# A nanobody against a Roseibium DUF4087 protein

The target is a DUF4087 domain-containing protein from Roseibium.

Target sequence: MDGNWKIFRAAGLSVFLTGALGSGWAAAAETRCGWIQNPTPGNWWFTDADETWTIRTQGTPWEPLGMDRIGDISAGDYRKSNGNYGYGCACAEADTSIYEGEPYITAIHSFTQIPLSRCDSDPALAQ

Starting nanobody, numbered sequentially like the target: QVQLVESGGGLVQPGRSLRLSCAASGYPFSILYMAWYRQAPGKQRELVASIKHNGRTNYADSVKGRFTISRDNGKNTVYLQMNSLKPEDTAVYYCNVLRFGYWGQGTQVTVSS

All structures and changes in binding described here are predictions rather than measurements.

## The aromatic residues of CDR3 and CDR1

What does F100W do in CDR3, given that the starting nanobody cannot be placed reliably on the target? The mutation is computed to be favorable, and this variant becomes the current lead. Trp100 rests against target Gln37, Pro39 and Trp45, where its larger ring probably offers more packing surface than phenylalanine.

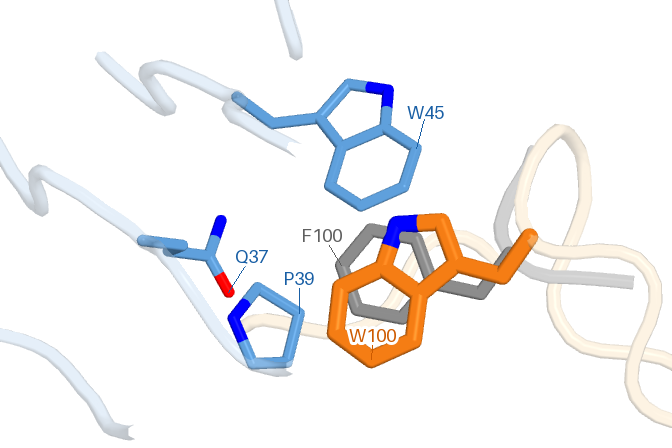
F100W beside target Gln37, Pro39 and Trp45, with the old side chain gray, the new one orange and target residues blue. These views use one predicted model apiece and draw its polar contacts as dashes; the text goes by what most predictions agree on, which may be fewer bonds.

Binder Tyr33 in CDR1 makes no lasting target contact, so what follows from Y33N? It is predicted to stabilize the complex greatly and is carried forward. Asn33 hydrogen-bonds to target Thr52. Binder Arg56 gains a salt bridge to target Glu51, while binder Arg99 gives up its own and bonds to target Thr54. A small amide may fit this polar patch better than a bulky ring.

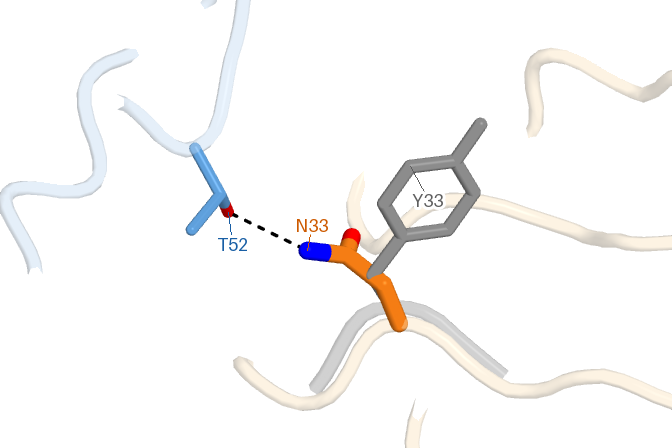
Y33N with target Thr52.

## Contacts along CDR1 and CDR3

How does Y27F/I31E/R99K/Y102R fare? Binder Tyr27 hydrogen-bonds to target Gln37 and lies against Pro39, Ser81 and Tyr87. Binder Ile31 meets target Trp35, and binder Tyr102 grazes target Thr40. Binder Arg99 bonds to target Thr54 and the Thr52 backbone, contacts Pro103 and forms a salt bridge with Glu102.

The set is computed to be highly unfavorable, with no dependable pose. Removing a bonding hydroxyl or putting charge beside a tryptophan could contribute, but no mutation is isolated.

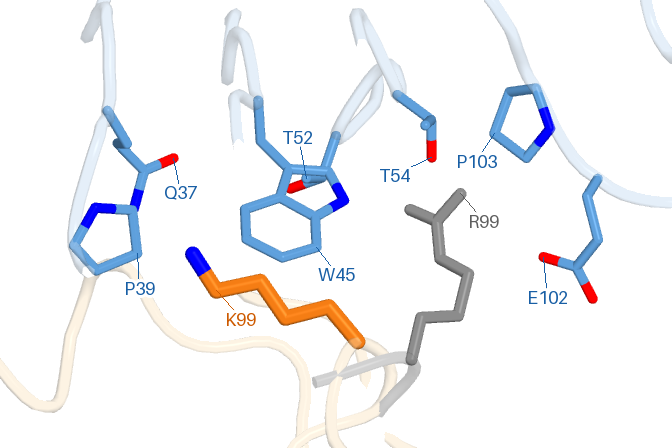
R99K, overlaid on the earlier pose, with target Thr52, Thr54, Glu102 and Pro103.

What happens with P28T, which replaces a CDR1 proline lying against target Tyr87 and Gln127? A large destabilization is predicted. Thr28 hydrogen-bonds to Tyr87, and binder Ile31 also reaches that ring, but position 28 loses Gln127 and binder Arg99 loses its bond to target Thr54. These losses may outweigh the gains.

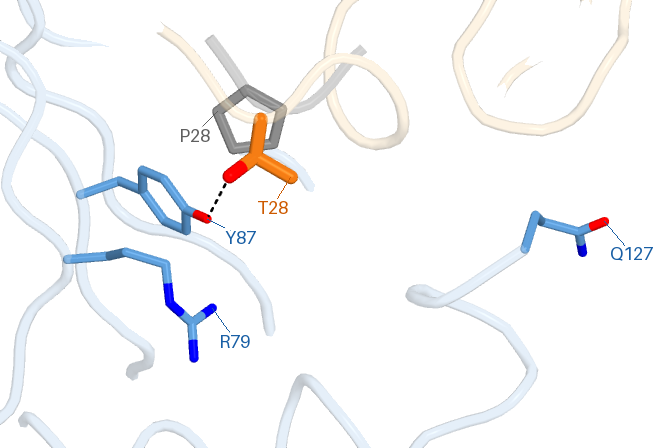
P28T with target Arg79, Tyr87 and Gln127.

What about P28E/N33D/R99P/W100G? Besides Pro28 and Arg99, it changes binder Asn33, bonded to target Thr52, and binder Trp100, seated on target Pro39 and Trp45. This variant is computed to be much less favorable than the current lead. The binder shifts, Pro99 moves onto target Gln37, Pro39 and Trp45, and Gly100 only brushes Trp45. Asp33 keeps its hydrogen bond, but binder Arg56 loses its salt bridge. Removing the indole is one plausible cost among several.

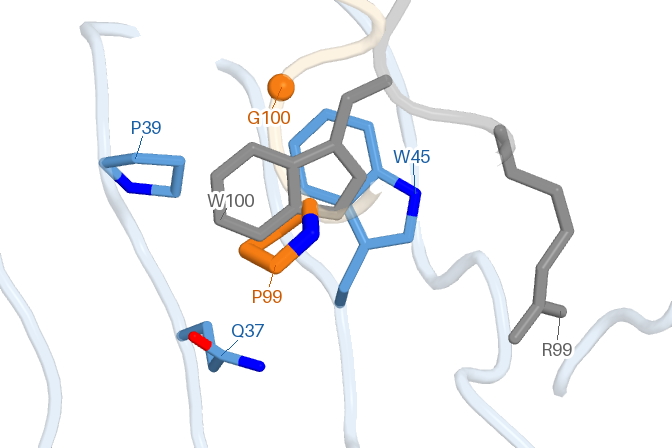
R99P/W100G with target Gln37, Pro39 and Trp45, the old binder overlaid on the new pose.

Where does P28I/T57I/R99P/W100Y lead, altering three of those contact residues plus binder Thr57, which has no steady partner? It is predicted to destabilize the complex severely. No reliable pose emerges, so contacts cannot show which mutation is responsible.

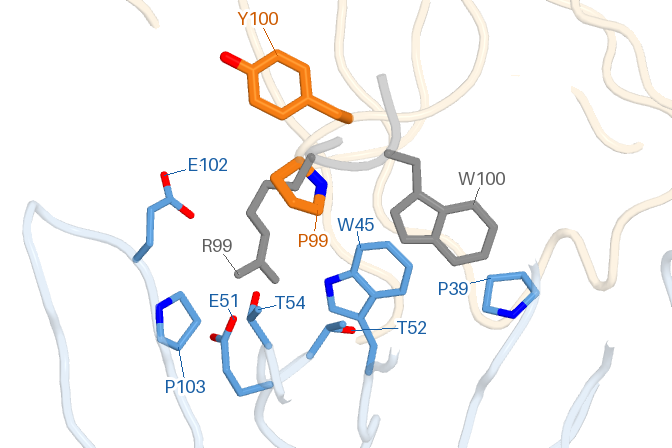
R99P/W100Y, overlaid on the earlier pose, with target Pro39, Trp45, Thr52 and Glu102.

What does R99P do alone, replacing the arginine that reaches target Thr52, Thr54, Glu102 and Pro103? The computed effect is unfavorable. Pro99 settles against target Trp45 and Thr52, which apparently does not repay the lost hydrogen bonds and salt bridge in this background.

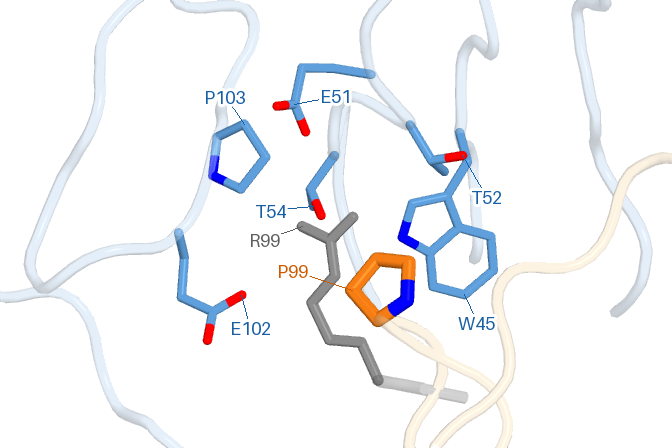
R99P with target Trp45, Thr52, Thr54 and Glu102.

And W100Y alone, at the ring covering target Pro39 and Trp45? It is predicted to destabilize the complex. Tyr100 keeps Trp45 and adds a hydrogen bond to target Gln37 but loses Pro39, suggesting that broad packing matters more here than an extra polar contact.

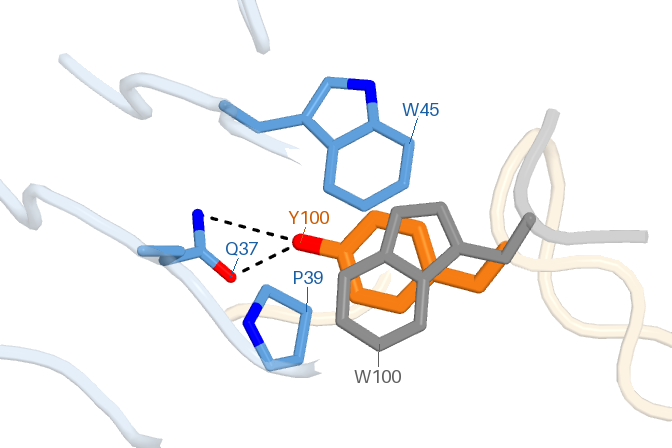
W100Y with target Gln37, Pro39 and Trp45.

## CDR2 and the target's acidic loop

What comes of G26N/S30D/N54S/R99K? Binder Gly26 skims target Ser81, and binder Ser30 bonds to the target's Ala126 backbone and touches Gln127. Binder Asn54 bonds to the backbone of target Ala49 and Asp50, while Arg99 holds its polar network.

The result is computed to be strongly unfavorable, and the binder has no clear placement. Several hydrogen bonds are put at risk together, so the cause remains open.

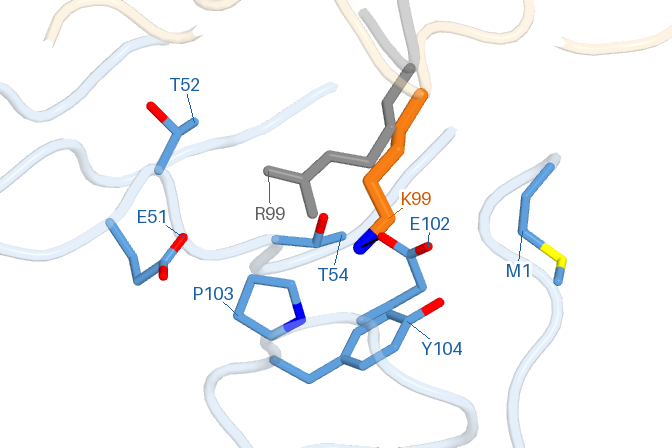
R99K with target Glu51, Thr52, Thr54 and Glu102.

Binder Lys52 forms a salt bridge with target Glu51, so how does K52N compare? Predicted binding is essentially unchanged, and the current lead stays. Asn52 has no steady contact. The lysine seems dispensable, perhaps because binder Arg56 also pairs with Glu51.

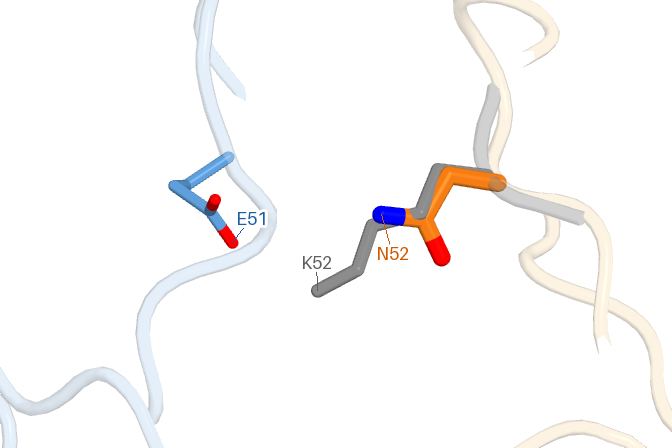
K52N with target Glu51.

What is the effect of N54W, at the asparagine bonded to the backbone of target Ala49 and Asp50? It is predicted to destabilize the complex sharply, leaving no trustworthy pose. Tryptophan probably cannot reproduce the small amide's hydrogen bonds and may crowd the loop.

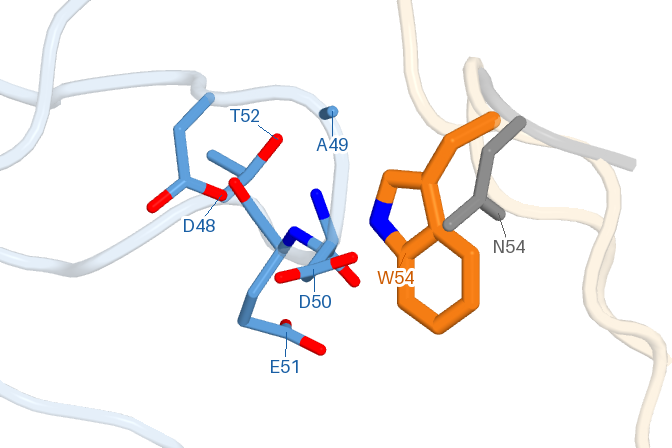
N54W, overlaid on the earlier pose, with target Asp48 through Thr52.

How does P28T/K52R/T57I/R99P turn out? Binder Pro28 touches target Tyr87 and Gln127, Lys52 pairs with target Glu51, Thr57 has no steady partner, and Arg99 reaches target Thr52, Thr54, Glu102 and Pro103. The combination is computed to be favorable, and all four mutations enter the current lead.

Thr28 hydrogen-bonds to target Arg79 and Tyr87, and Pro99 lies against target Trp45 and Thr52. Arg52 hardly reaches Glu51, and Ile57 has no lasting contact. Binder Ile31 adds packing with target Thr47 and Tyr87, and binder His53 gains a backbone hydrogen bond with target Gln127, although binder Tyr27 loses target Pro39. Since P28T and R99P were each unfavorable alone, the mutations appear to depend on one another, perhaps by reseating the loops together.

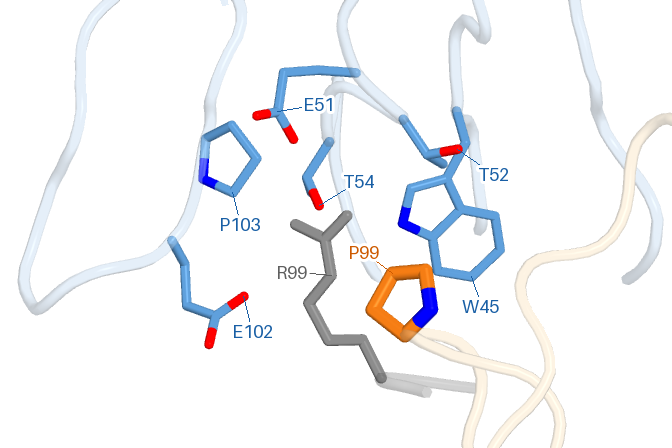
R99P with target Trp45, Glu51, Thr52 and Glu102.

## Around target Trp45, Trp35 and Ala49

With proline now next door, what does W100Y do to the contact with target Pro39 and Trp45? The prediction is a large destabilization, with no reliable pose. With the Arg99 network gone, the binder may rely even more on the broad indole.

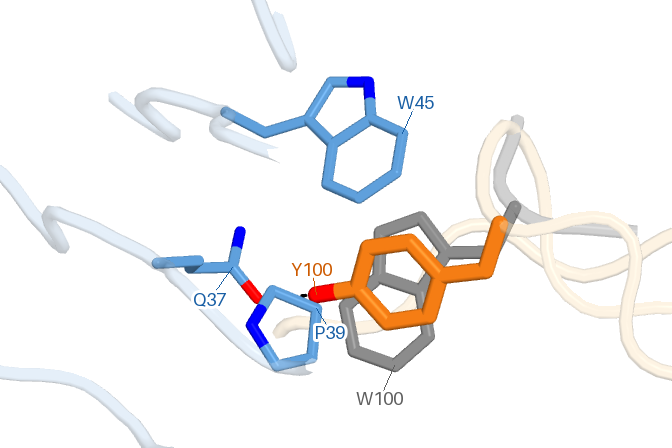
W100Y with target Gln37, Pro39 and Trp45.

What results from I31Y/R52Y/N54Q/P99F? Binder Ile31 sits among target Trp35, Thr47 and Tyr87, Arg52 grazes target Glu51, Asn54 bonds to the target's Ala49 backbone, and Pro99 meets target Trp45 and Thr52. The variant is computed to be far less favorable and cannot be placed with confidence. Three new aromatic rings may overfill the interface, though their separate effects are unknown.

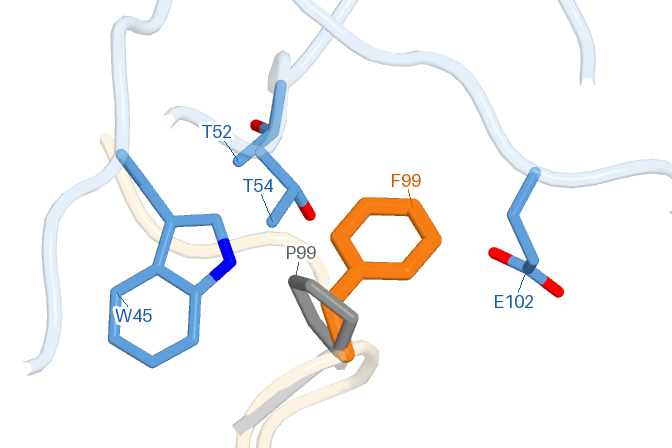
P99F, overlaid on the earlier pose, with target Trp45, Thr52, Thr54 and Glu102.

How does I31N affect the site formed by target Trp35, Thr47 and Tyr87? It is predicted to destabilize the complex greatly, and no clear pose remains. A polar amide is probably a poor substitute for hydrocarbon beside two aromatic rings.

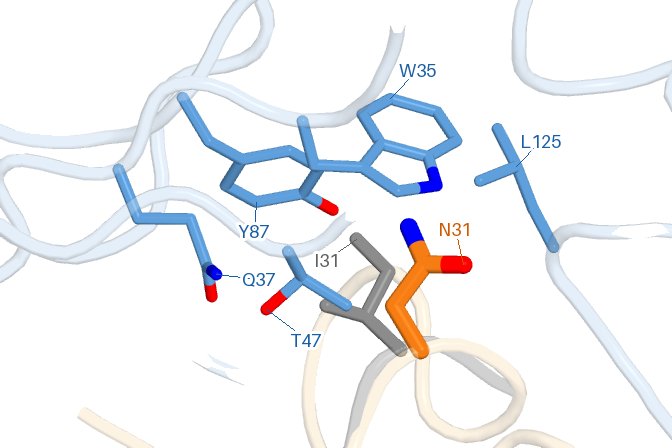
I31N, overlaid on the earlier pose, with target Trp35, Thr47 and Tyr87.

What about N54Y, replacing the amide bonded to the target's Ala49 backbone? This mutation is computed to be very unfavorable, without a dependable pose. Like N54W, it suggests that a large ring cannot stand in for a compact hydrogen-bonding group here.

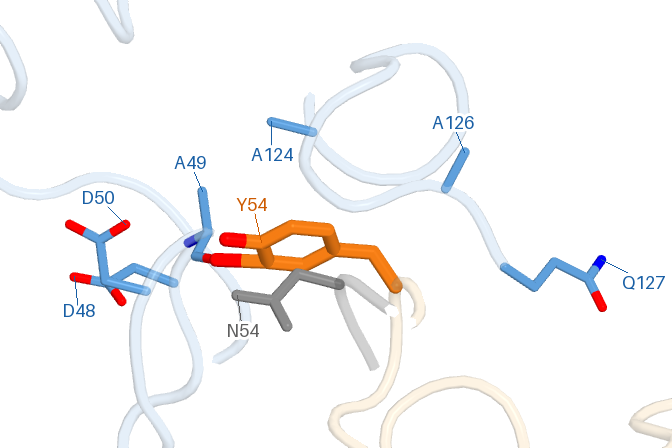
N54Y with target Asp48, Ala49 and Asp50.

What does I31F do where isoleucine touches target Trp35, Thr47 and Tyr87? Strong destabilization is predicted, and the binder's placement becomes uncertain. Both asparagine and phenylalanine fare badly, so the site probably selects for shape as well as hydrophobicity.

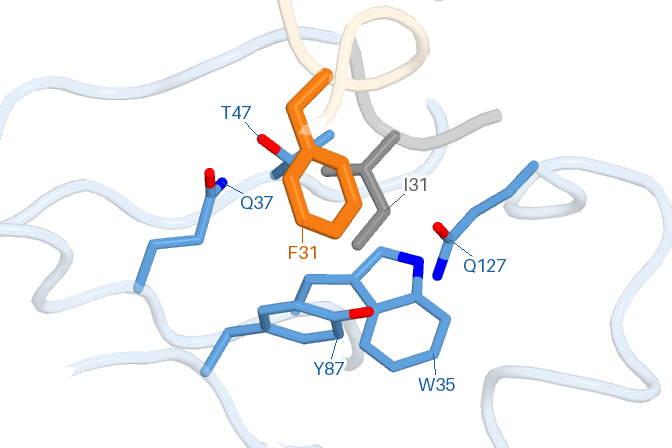
I31F with target Trp35, Thr47 and Tyr87.

How does G26L/I31L/N33Q/R52H compare? Binder Gly26 and Arg52 lightly touch target Ser81 and Glu51, respectively, Ile31 occupies the site beside target Trp35, and Asn33 bonds to target Thr52. The set is computed to be highly unfavorable and yields no settled pose. Altered branching at 31 or a longer amide at 33 could spoil the fit, but neither is tested alone.

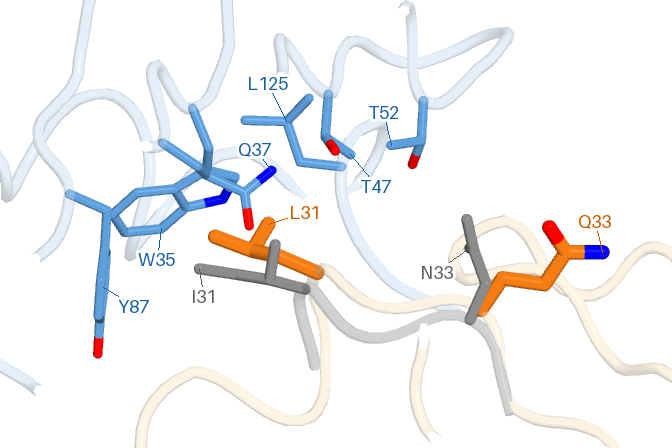
I31L/N33Q, overlaid on the earlier pose, with target Trp35, Thr47, Thr52 and Tyr87.

## The whole interface

The best design carries P28T/Y33N/K52R/T57I/R99P/F100W. It is predicted to bind far better than the starting nanobody, with a confidently modelled interface.

Final sequence: QVQLVESGGGLVQPGRSLRLSCAASGYTFSILNMAWYRQAPGKQRELVASIRHNGRINYADSVKGRFTISRDNGKNTVYLQMNSLKPEDTAVYYCNVLPWGYWGQGTQVTVSS

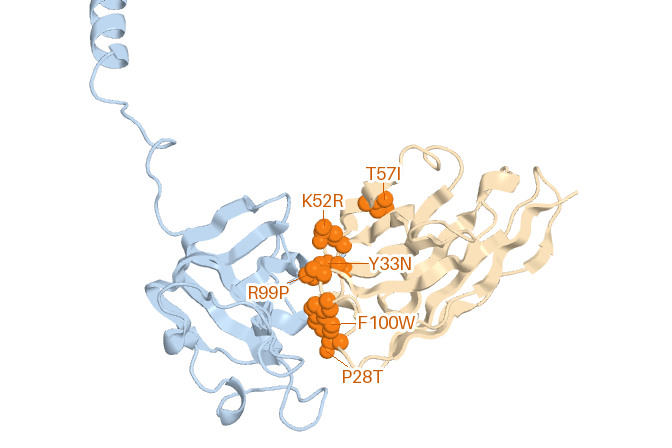
The final complex, with the target pale blue, the binder pale orange and side chains that differ from the start as orange spheres.

The predictions favor tryptophan at binder position 100, covering target Pro39 and Trp45, and isoleucine at 31, fitted against target Trp35, Thr47 and Tyr87. They also favor small amides at 33 and 54, bonding to target Thr52 and the Ala49 backbone. Binder Thr28, bonded to target Arg79 and Tyr87, and Pro99, against target Trp45, are favored only as part of the combination with Arg52 and Ile57.

Binder Tyr27 bonds to target Gln37, His53 to the target's Asp48 and Gln127 backbones, and Arg56 pairs with target Glu51, although none is tested individually. The predictions argue against tyrosine or phenylalanine at 100, asparagine or phenylalanine at 31, tyrosine at 33 and bulky aromatics at 54.